# Shaping a minibinder for a bacterial glutaredoxin

A protein surface that mixes oily side chains, charges and exposed backbone poses a chemical problem: a partner must cover the greasy parts without stranding polar groups away from water. Here that surface belongs to a glutaredoxin from Gammaproteobacteria, and the partner is a 77-residue minibinder with three helices and a tail loop.

Target sequence: MLLKILRNGLGYLVILISKFIPIKKQIRSSEEQNCVNNATRTLTLYQFYACPFCLKTRRAFTRLGLHIHTRDATKNPARAELLAGGGQIKVPCLKIENKGVVVWMYESTEIIEYLERHFGESSAPCSELNY

Starting binder: DHETRKEVESIGYELKKEVEKNPSLKTMALAFKTLIEVGIALIEKYKNESDAKEDKIIELLMIMVKIDVDPDGEWGQ

Here is the predicted structure of the unmutated complex.
Amino acid sequence: MLLKILRNGLGYLVILISKFIPIKKQIRSSEEQNCVNNATRTLTLYQFYACPFCLKTRRAFTRLGLHIHTRDATKNPARAELLAGGGQIKVPCLKIENKGVVVWMYESTEIIEYLERHFGESSAPCSELNY
Amino acid sequence: DHETRKEVESIGYELKKEVEKNPSLKTMALAFKTLIEVGIALIEKYKNESDAKEDKIIELLMIMVKIDVDPDGEWGQ
């Protein structure tokens, strides 16, 4: 289908262009970074690689110095997991596991705002929050 | 900035009209060519800015390609 080819092609072209746009990373001490890495182990991004909204989200991970697991929701099993847990096949979607509670957060803007609140420069230091 | 956003929105709107009116390989090629040209121009325009300009450039490119960034499709799936 012509429209589907255009959509995917434009997505990959945006990704190619984005390679020429540098990302300024948030810098932390080694101890703070280890704390953040532990705090993000329960986060999983369900995505399509060629989706510009997913690209925007992945670039925010890099900017915030976060190592968040990604799963390719174009195919099973991740596609089935997203449908069963979140209720619809829509990307990006952040799976948040916290103390036995699972939240499926849609929309790149909401996801990025959530990560900024918890891990951005204006947030409390991770070592203080965990101790 | 505000003026750059208006220019990019105008370009995207005209592309959407052409693609919807006459979907063809020719209009697809125009869309790809336009995205490349605007992307290069935005990178040049913002290459010396020190702040979080990366989100701005990508956001502008998304606005321009709104033919395919409507959240109703699989990009919203």
């Amino acid at each position: 289908m012509l429209l589907k080819i255009l959509r995917n092609g434009l997505g990959y072209l945006v990704i190619l262009i984005s390679k020429f746009i540098p990302i300024k990373k948030q810098i932390r001490s080694s101890e703070e970074q280890n704390c953040v890495n532990n705090a993000t182990r329960t986060l999983t991004l369900y995505q399509f690689y060629a989706c510009p909204f997913c690209l925007k989200t992945r670039r925010a991970f890099t900017r915030l110095g976060l190592h968040i697991h990604t799963r390719d929701a174009t195919k099973n099993p991740a596609r089935a997991e997203l449908l069963a847990g979140g209720g619809q096949i829509k990307v990006p979607c952040l799976k948040i596991e916290n103390k036995g509670v699972v939240v499926w957060m849609y929309e790149s803007t909401e996801i990025i705002e959530y990560l900024e609140r918890h891990f951005g420069e204006s947030s409390a230091p991770c070592s203080e929050l965990n101790y | 900035d505000h003026e750059t956003r208006k220019e990019v929105e105008s370009i995207g709107y005209e592309l959407k009209k052409e693609v919807e009116k006459n979907p063809s390989l020719k209009t697809m090629a125009l869309a790809f060519k336009t995205l490349i040209e605007v992307g290069i121009a935005l990178i040049e325009k913002y290459k010396n800015e020190s702040d979080a300009k990366e989100d701005k450039i990508i956001e502008l490119l998304m606005i321009m390609v709104k033919i395919d960034v409507d959240p109703d499709g699989e990009w919203g799936q």

Structures and outcomes alike are computed, so a prediction, rather than a laboratory measurement, decides how each variant fares.

Each step alters the incumbent, the best design so far, and its changes carry forward only if it scores above that design. Changed residues always belong to the binder, and the partners they touch belong to the target.

## Helix 3 and the tail tip

Q: Step 1 puts tyrosine in place of Ile58, in helix 3 of a starting design that cannot be placed reliably on the target. What does the ring do?

A: The variant scores below the incumbent. Its placement is also uncertain, so contacts cannot explain why.

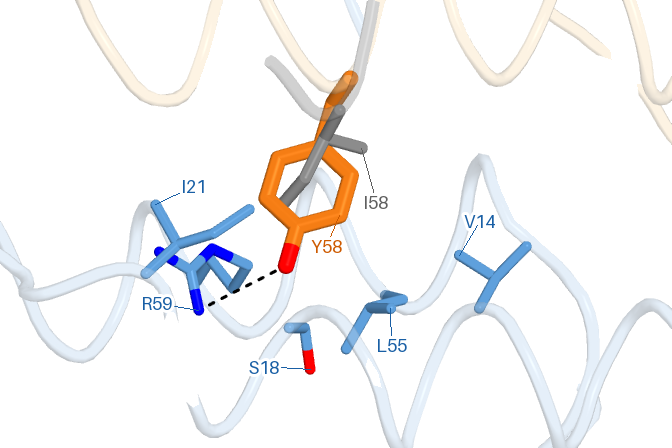
Tyrosine (orange) in place of Ile58 (gray), with target Val14, Ser18, Ile21, Leu55 and Arg59 (blue). Only one of the repeated predictions is pictured each time, with dashes for its possible hydrogen bonds; only those that persist from model to model count as bonds in the text.

Q: Step 2 tries isoleucine in place of Asp68, at the end of helix 3, again with no dependable contacts to go on. How does it fare?

A: It scores above the start and becomes the incumbent. The binder now has a defined position, with Ile68 against target Leu10. A hydrocarbon probably suits this oily neighbor better than a carboxylate, which is costly to strip of water.

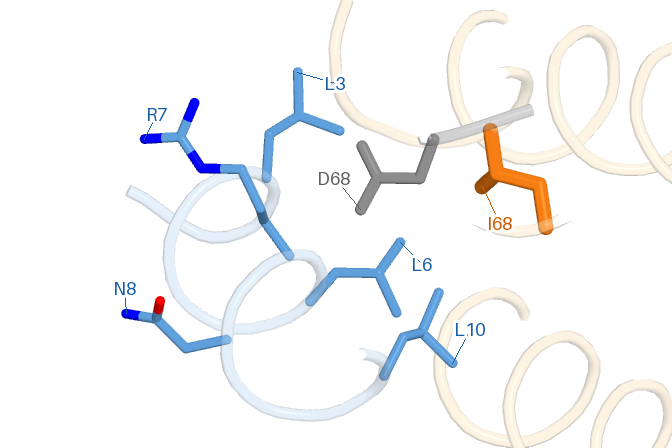
Isoleucine in place of Asp68, with target Leu3, Leu6, Arg7 and Leu10.

Q: Step 3 puts lysine in place of Glu54, which touches target Ile21 from helix 3, and asparagine in place of Gln77, which meets Phe53 and hydrogen-bonds to Glu107 and Ser108 from the tail tip. What follows?

A: The pair scores above the incumbent, and both stay. Lys54 lies against Pro22, while Asn77 keeps the backbone hydrogen bonds but leaves Phe53. A new salt bridge from binder Asp55 to target Arg59 may help, though this step cannot apportion credit.

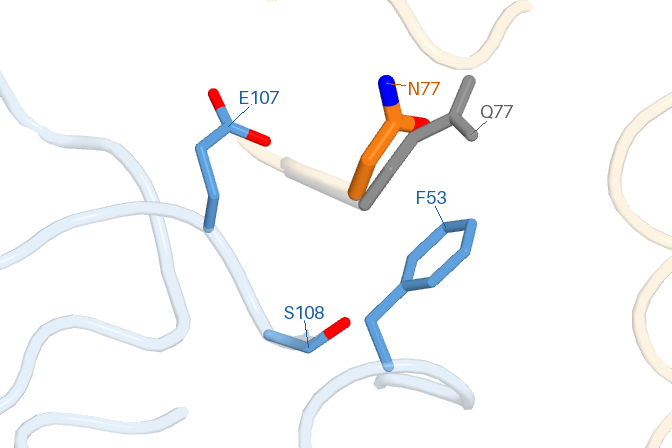
Asparagine in place of Gln77, with target Phe53, Glu107 and Ser108.

Q: Glu59, in helix 3, has no lasting target partner. What happens in step 4, with aspartate in place of Glu59?

A: This scores above the incumbent and is kept. Asp59 forms a salt bridge with Lys56, and binder Trp75 gains contact with Phe53. The shorter acid may hold its charge more steadily beside the lysine.

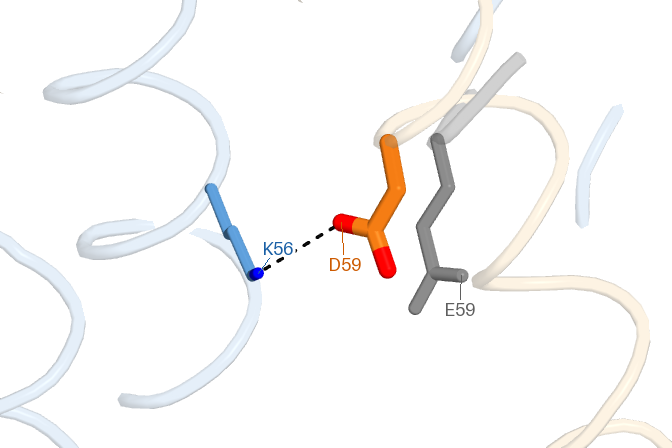
Aspartate in place of Glu59, with target Lys56.

## The tail loop and the helical faces

Q: Step 5 alters the tail, with aspartate in place of Val69, which touches target Leu6 and Arg7, and phenylalanine in place of Trp75, which touches Arg7, Phe48, Cys51, Pro52 and Phe53. What is the result?

A: The variant scores far below the incumbent. Asp69 only grazes Arg7, and Phe75 lacks the Phe48 contact. Bringing a charge to an oily patch is a plausible cause, but the changes are not separated here.

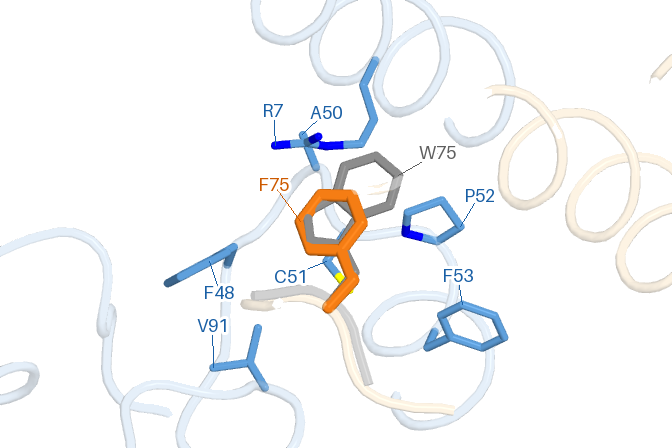
Phenylalanine in place of Trp75, with target Arg7, Phe48, Cys51, Pro52 and Phe53.

Q: Step 6 restores glutamine in place of Asn77, whose backbone bonds to target Glu107 and Ser108. Does length matter?

A: The design scores about level, so Asn77 stays. Gln77 adds contact with Phe53 and backbone bonds to Thr109, without evident benefit. This suggests that Lys54 drives the gain in step 3.

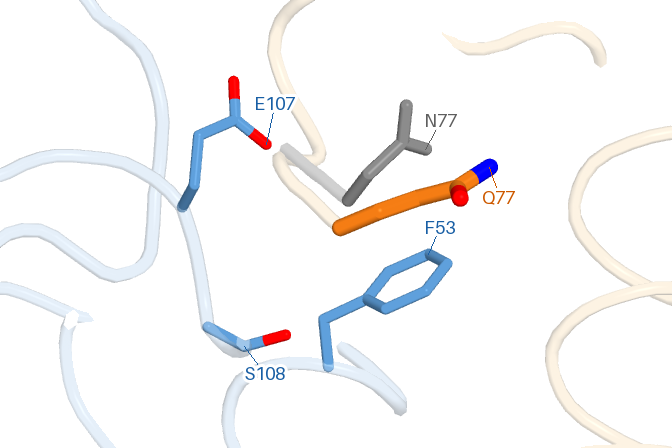
Glutamine in place of Asn77, with target Phe53, Glu107 and Ser108.

Q: In helix 2, Phe32 rests on target Leu6, Gly9 and Leu10. How does step 7, histidine in place of Phe32, compare?

A: It roughly ties with the incumbent. His32 touches Gly9, Leu10 and Leu13 and hydrogen-bonds to the Leu10 backbone, perhaps compensating for its less oily ring.

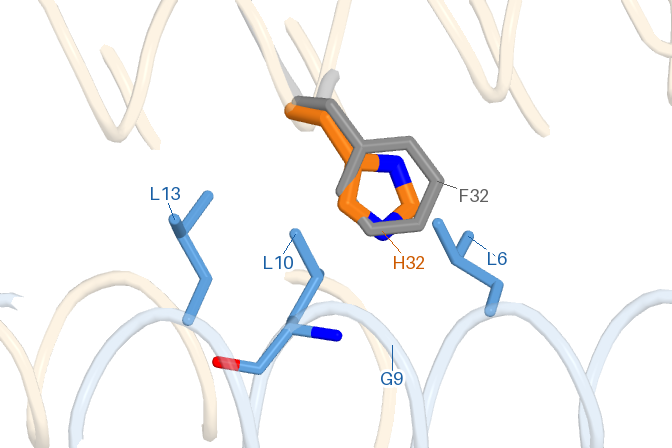
Histidine in place of Phe32, with target Leu6, Gly9, Leu10 and Leu13.

Q: Step 8 puts glutamine in place of Lys66, a helix 3 residue lying against target Phe53. What does removing the charge do?

A: The outcome is essentially unchanged. Gln66 still meets Phe53, so the charge seems dispensable. Elsewhere, binder Asp55 pairs with Lys56, and binder Gly76 takes over from Asn77 in bonding to Ser108.

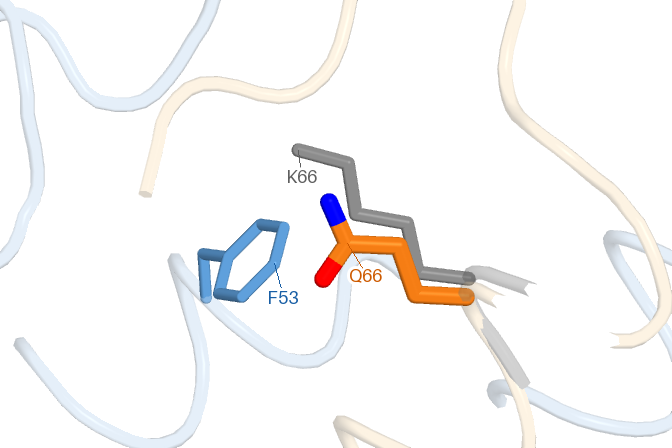
Glutamine in place of Lys66, with target Phe53.

Q: In the tail, Glu74 touches target Phe48 and Ile89, forms a salt bridge with Arg79 and bonds backbone to backbone with Val91. What comes of arginine in place of Glu74 in step 9?

A: It scores below the incumbent. Arg74 keeps Phe48 and Val91 but loses Ile89 and brings a positive charge close to Arg79. Repulsion is the likely penalty.

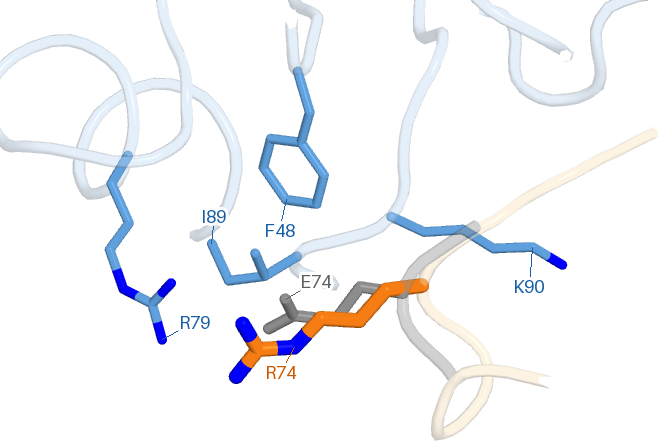
Arginine in place of Glu74, with target Phe48, Arg79, Ile89 and Lys90.

Q: Step 10 puts isoleucine in place of that same Glu74, and methionine in place of Trp75, which spans target Arg7, Phe48 and Cys51 through Phe53. How do they fare?

A: Together they score below the incumbent. Ile74 touches only Arg7, and Met75 retains just Phe48 and Cys51. Binder positions 74 and 76 lose their backbone bonds to Val91, suggesting that the tail has slipped.

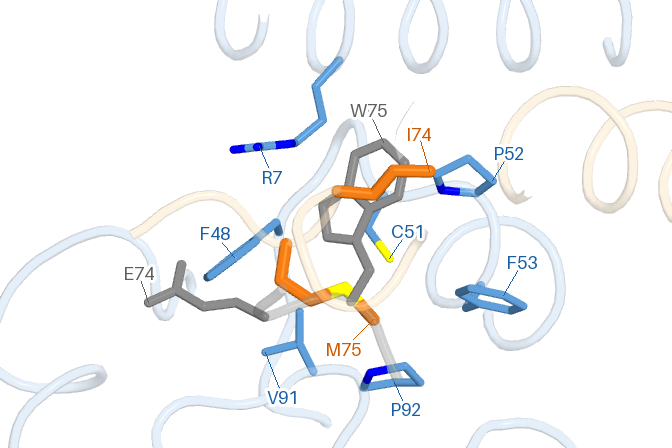
Methionine in place of Trp75 and isoleucine in place of Glu74, with target Arg7, Phe48, Cys51 and Val91.

## Around target Pro52, Phe53 and Lys56

Q: Met62 reaches from helix 3 to target Pro52, Phe53 and Lys56. What does step 11 yield, with alanine in place of Met62?

A: Alanine scores above the incumbent and carries forward. It still touches Pro52 and Phe53, while binder Leu35 now reaches Val14 and binder Ile58 reaches Lys56. A small side chain may let the helices settle closer to the target.

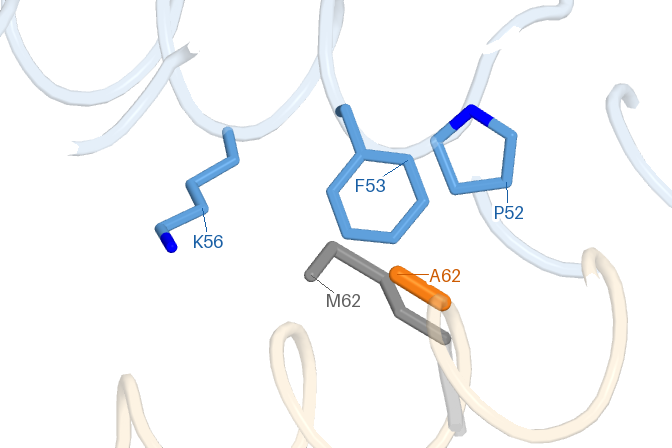
Alanine in place of Met62, with target Pro52, Phe53 and Lys56.

Q: Step 12 combines lysine in place of Ala31, which skims target Leu6 and Leu10 from helix 2, with glutamate in place of Asp59, the partner of Lys56. What happens?

A: The combination scores below the incumbent. Lys31 meets Leu6 and Glu59 keeps the salt bridge, but among other shifts, binder Val19 loses Leu6 and binder Met28 loses Ile5. Lysine may disturb this oily patch, and step 4 suggests that glutamate also costs something.

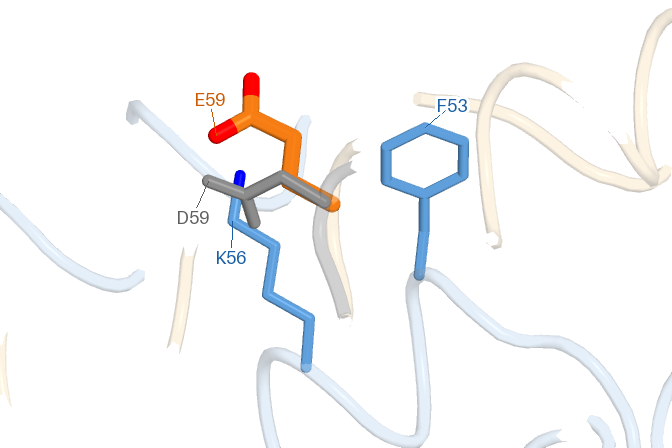
Glutamate in place of Asp59, with target Phe53 and Lys56.

Q: Step 13 puts tyrosine in place of Asp51, which touches target Pro22 and Lys24 from helix 3, and phenylalanine in place of Trp75, now against Arg7, Phe48, Cys51 and Pro52. Where does this land?

A: It scores above the incumbent, and both changes are kept. Each ring retains the old partners, Phe75 adds Phe53, and binder Asp72 pairs with Lys4. Either ring might improve the fit. Since phenylalanine is acceptable here, Asp69 looks the likelier culprit in step 5.

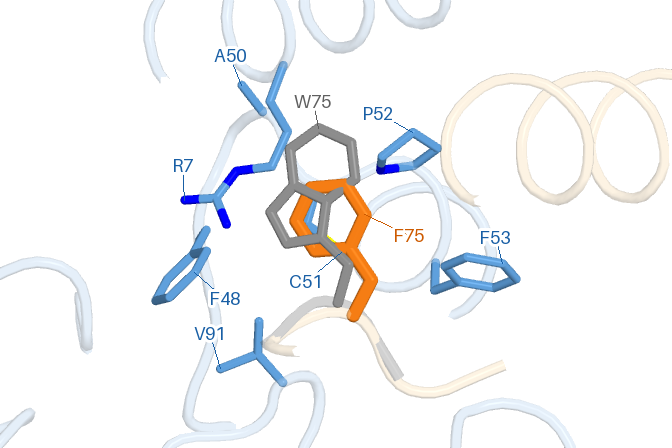
Phenylalanine in place of Trp75, with target Arg7, Phe48, Cys51, Pro52 and Phe53.

## The target's first helix and the binder's tail

Q: Step 14 tries serine in place of Pro71, which rests on target Leu3, and tyrosine in place of Glu74, now paired with both Arg7 and Arg79. How does the tail respond?

A: The variant scores about even with the incumbent. Ser71 only brushes Leu3, and the salt bridges from binder positions 70, 72 and 74 disappear. Tyr74 keeps Phe48, Ile89 and the Val91 backbone bond, which may matter more than the charge.

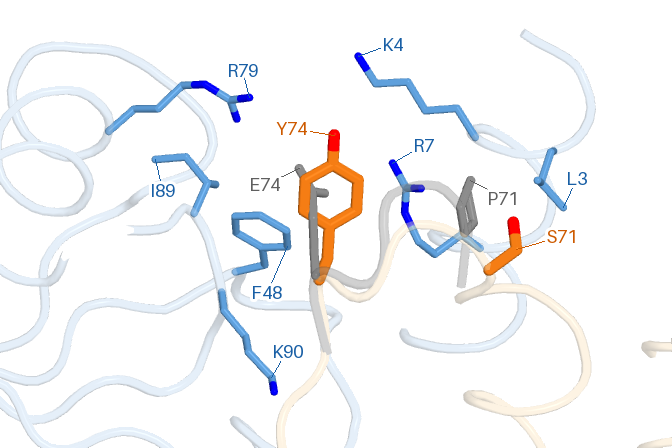
Tyrosine in place of Glu74 and serine in place of Pro71, with target Leu3, Arg7, Phe48, Arg79 and Ile89.

Q: Phe75 touches target Arg7, Phe48 and Cys51 through Phe53. What about methionine in place of Phe75, in step 15?

A: It makes little difference. Met75 holds Arg7, Cys51 and Phe53, so a flexible hydrophobic chain apparently suffices. That points toward Ile74 as the trouble in step 10.

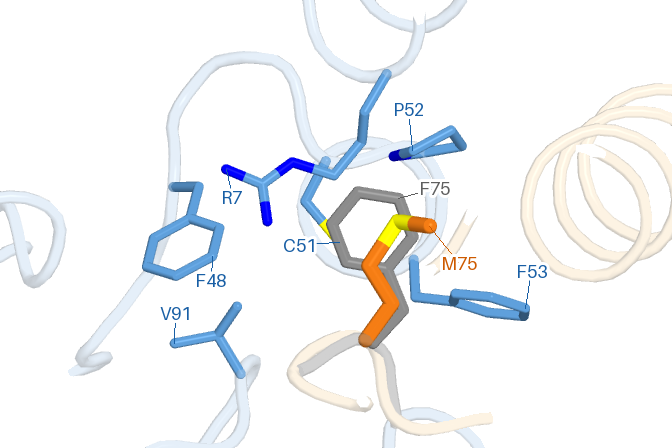
Methionine in place of Phe75, with target Arg7, Phe48, Cys51, Pro52 and Phe53.

Q: Step 16 brings leucine in place of Pro23, a loop residue grazing target Leu2, and tyrosine in place of Ile36, which meets Leu13 from helix 2. What does the added bulk do?

A: The design scores on a par with the incumbent. Leu23 settles against Leu2 and Leu3, whereas Tyr36 only skims Leu13 and Ile17. Gain and loss may cancel.

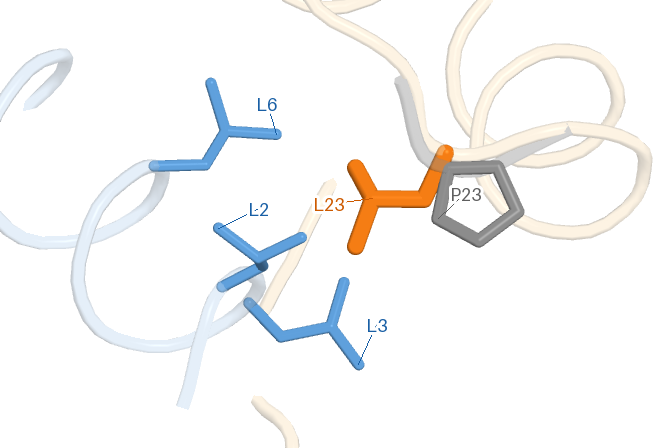
Leucine in place of Pro23, with target Leu2, Leu3 and Leu6.

Q: Step 17 puts tyrosine in place of Leu35, which touches target Leu10 and Leu13 from helix 2, and histidine in place of Asn77, which meets Phe53 and bonds to Glu107 and Thr109. How does it compare?

A: This pair scores below the incumbent. Tyr35 adds Val14 and His77 adds backbone bonds, while binder Glu74 loses Ile89. The contacts offer no clear explanation.

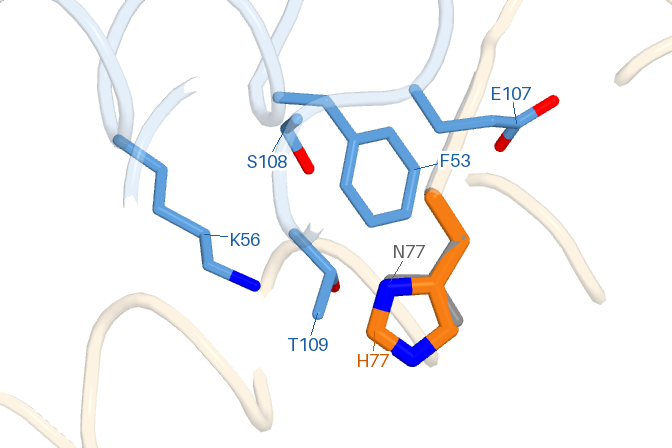
Histidine in place of Asn77, with target Phe53, Glu107, Ser108 and Thr109.

Q: Step 18 sets glutamate in place of Leu35, beside the same target leucines. What does a charge do here?

A: The variant scores about level. Glu35 keeps Leu10 and Leu13 and hydrogen-bonds to the Val14 backbone. Its carbon stem probably stands in for leucine.

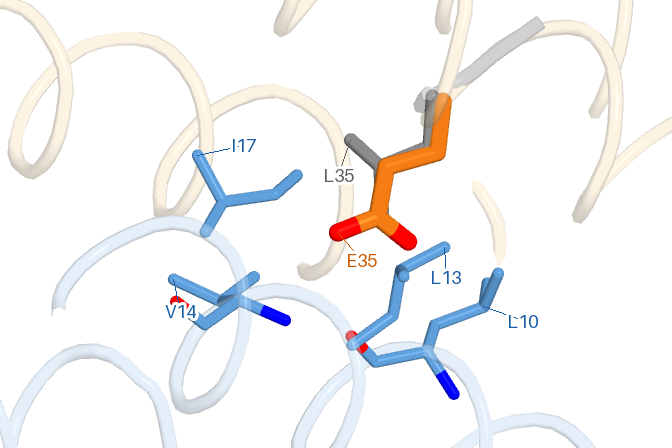
Glutamate in place of Leu35, with target Leu10, Leu13, Val14 and Ile17.

Q: Step 19 revisits glutamine in place of Asn77, now against target Phe53 and bonded to Glu107 and Thr109. Does the new setting matter?

A: Again the designs roughly tie. Gln77 adds backbone bonds to Ser108 and Thr109. Either amide seems to serve, perhaps because this position works mainly through its backbone.

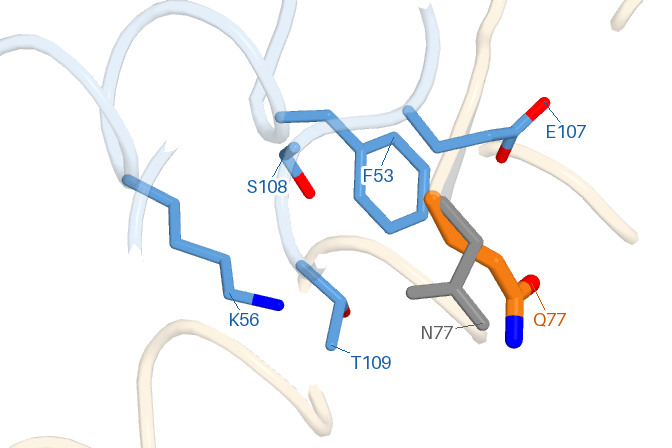
Glutamine in place of Asn77, with target Phe53, Glu107, Ser108 and Thr109.

## The whole interface

The best design is that of step 13, which scores far above the start and has a confidently predicted interface. It carries Tyr51, Lys54, Asp59, Ala62, Ile68, Phe75 and Asn77.

Its sequence: DHETRKEVESIGYELKKEVEKNPSLKTMALAFKTLIEVGIALIEKYKNESYAKKDKIIDLLAIMVKIIVDPDGEFGN

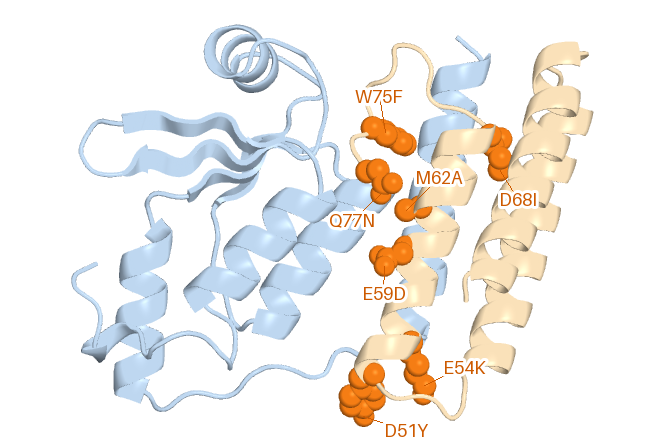
The final complex, with the target pale blue, the binder pale orange and side chains that differ from the start as orange spheres.

The predictions favor a largely hydrophobic face against the target's first helix, built from binder Phe32, Leu35, Leu61, Val65, Ile68 and Val69. Positions 32 and 35 tolerate polar replacements that preserve packing and add a hydrogen bond. Along helix 3, the favored pattern is isoleucine at 58, a small residue at 62 against target Pro52 and Phe53, and aspartates at 55 and 59 facing target Arg59 and Lys56.

In the tail, the predictions favor phenylalanine or methionine at 75, flanked by backbone bonds from positions 74 and 76 to target Val91. Glutamate suits 74, tyrosine appears tolerable there, and either amide serves at 77. The predictions disfavor aspartate at 68 and arginine at 74 and, less certainly because these come in paired changes, aspartate at 69, lysine at 31 and isoleucine at 74.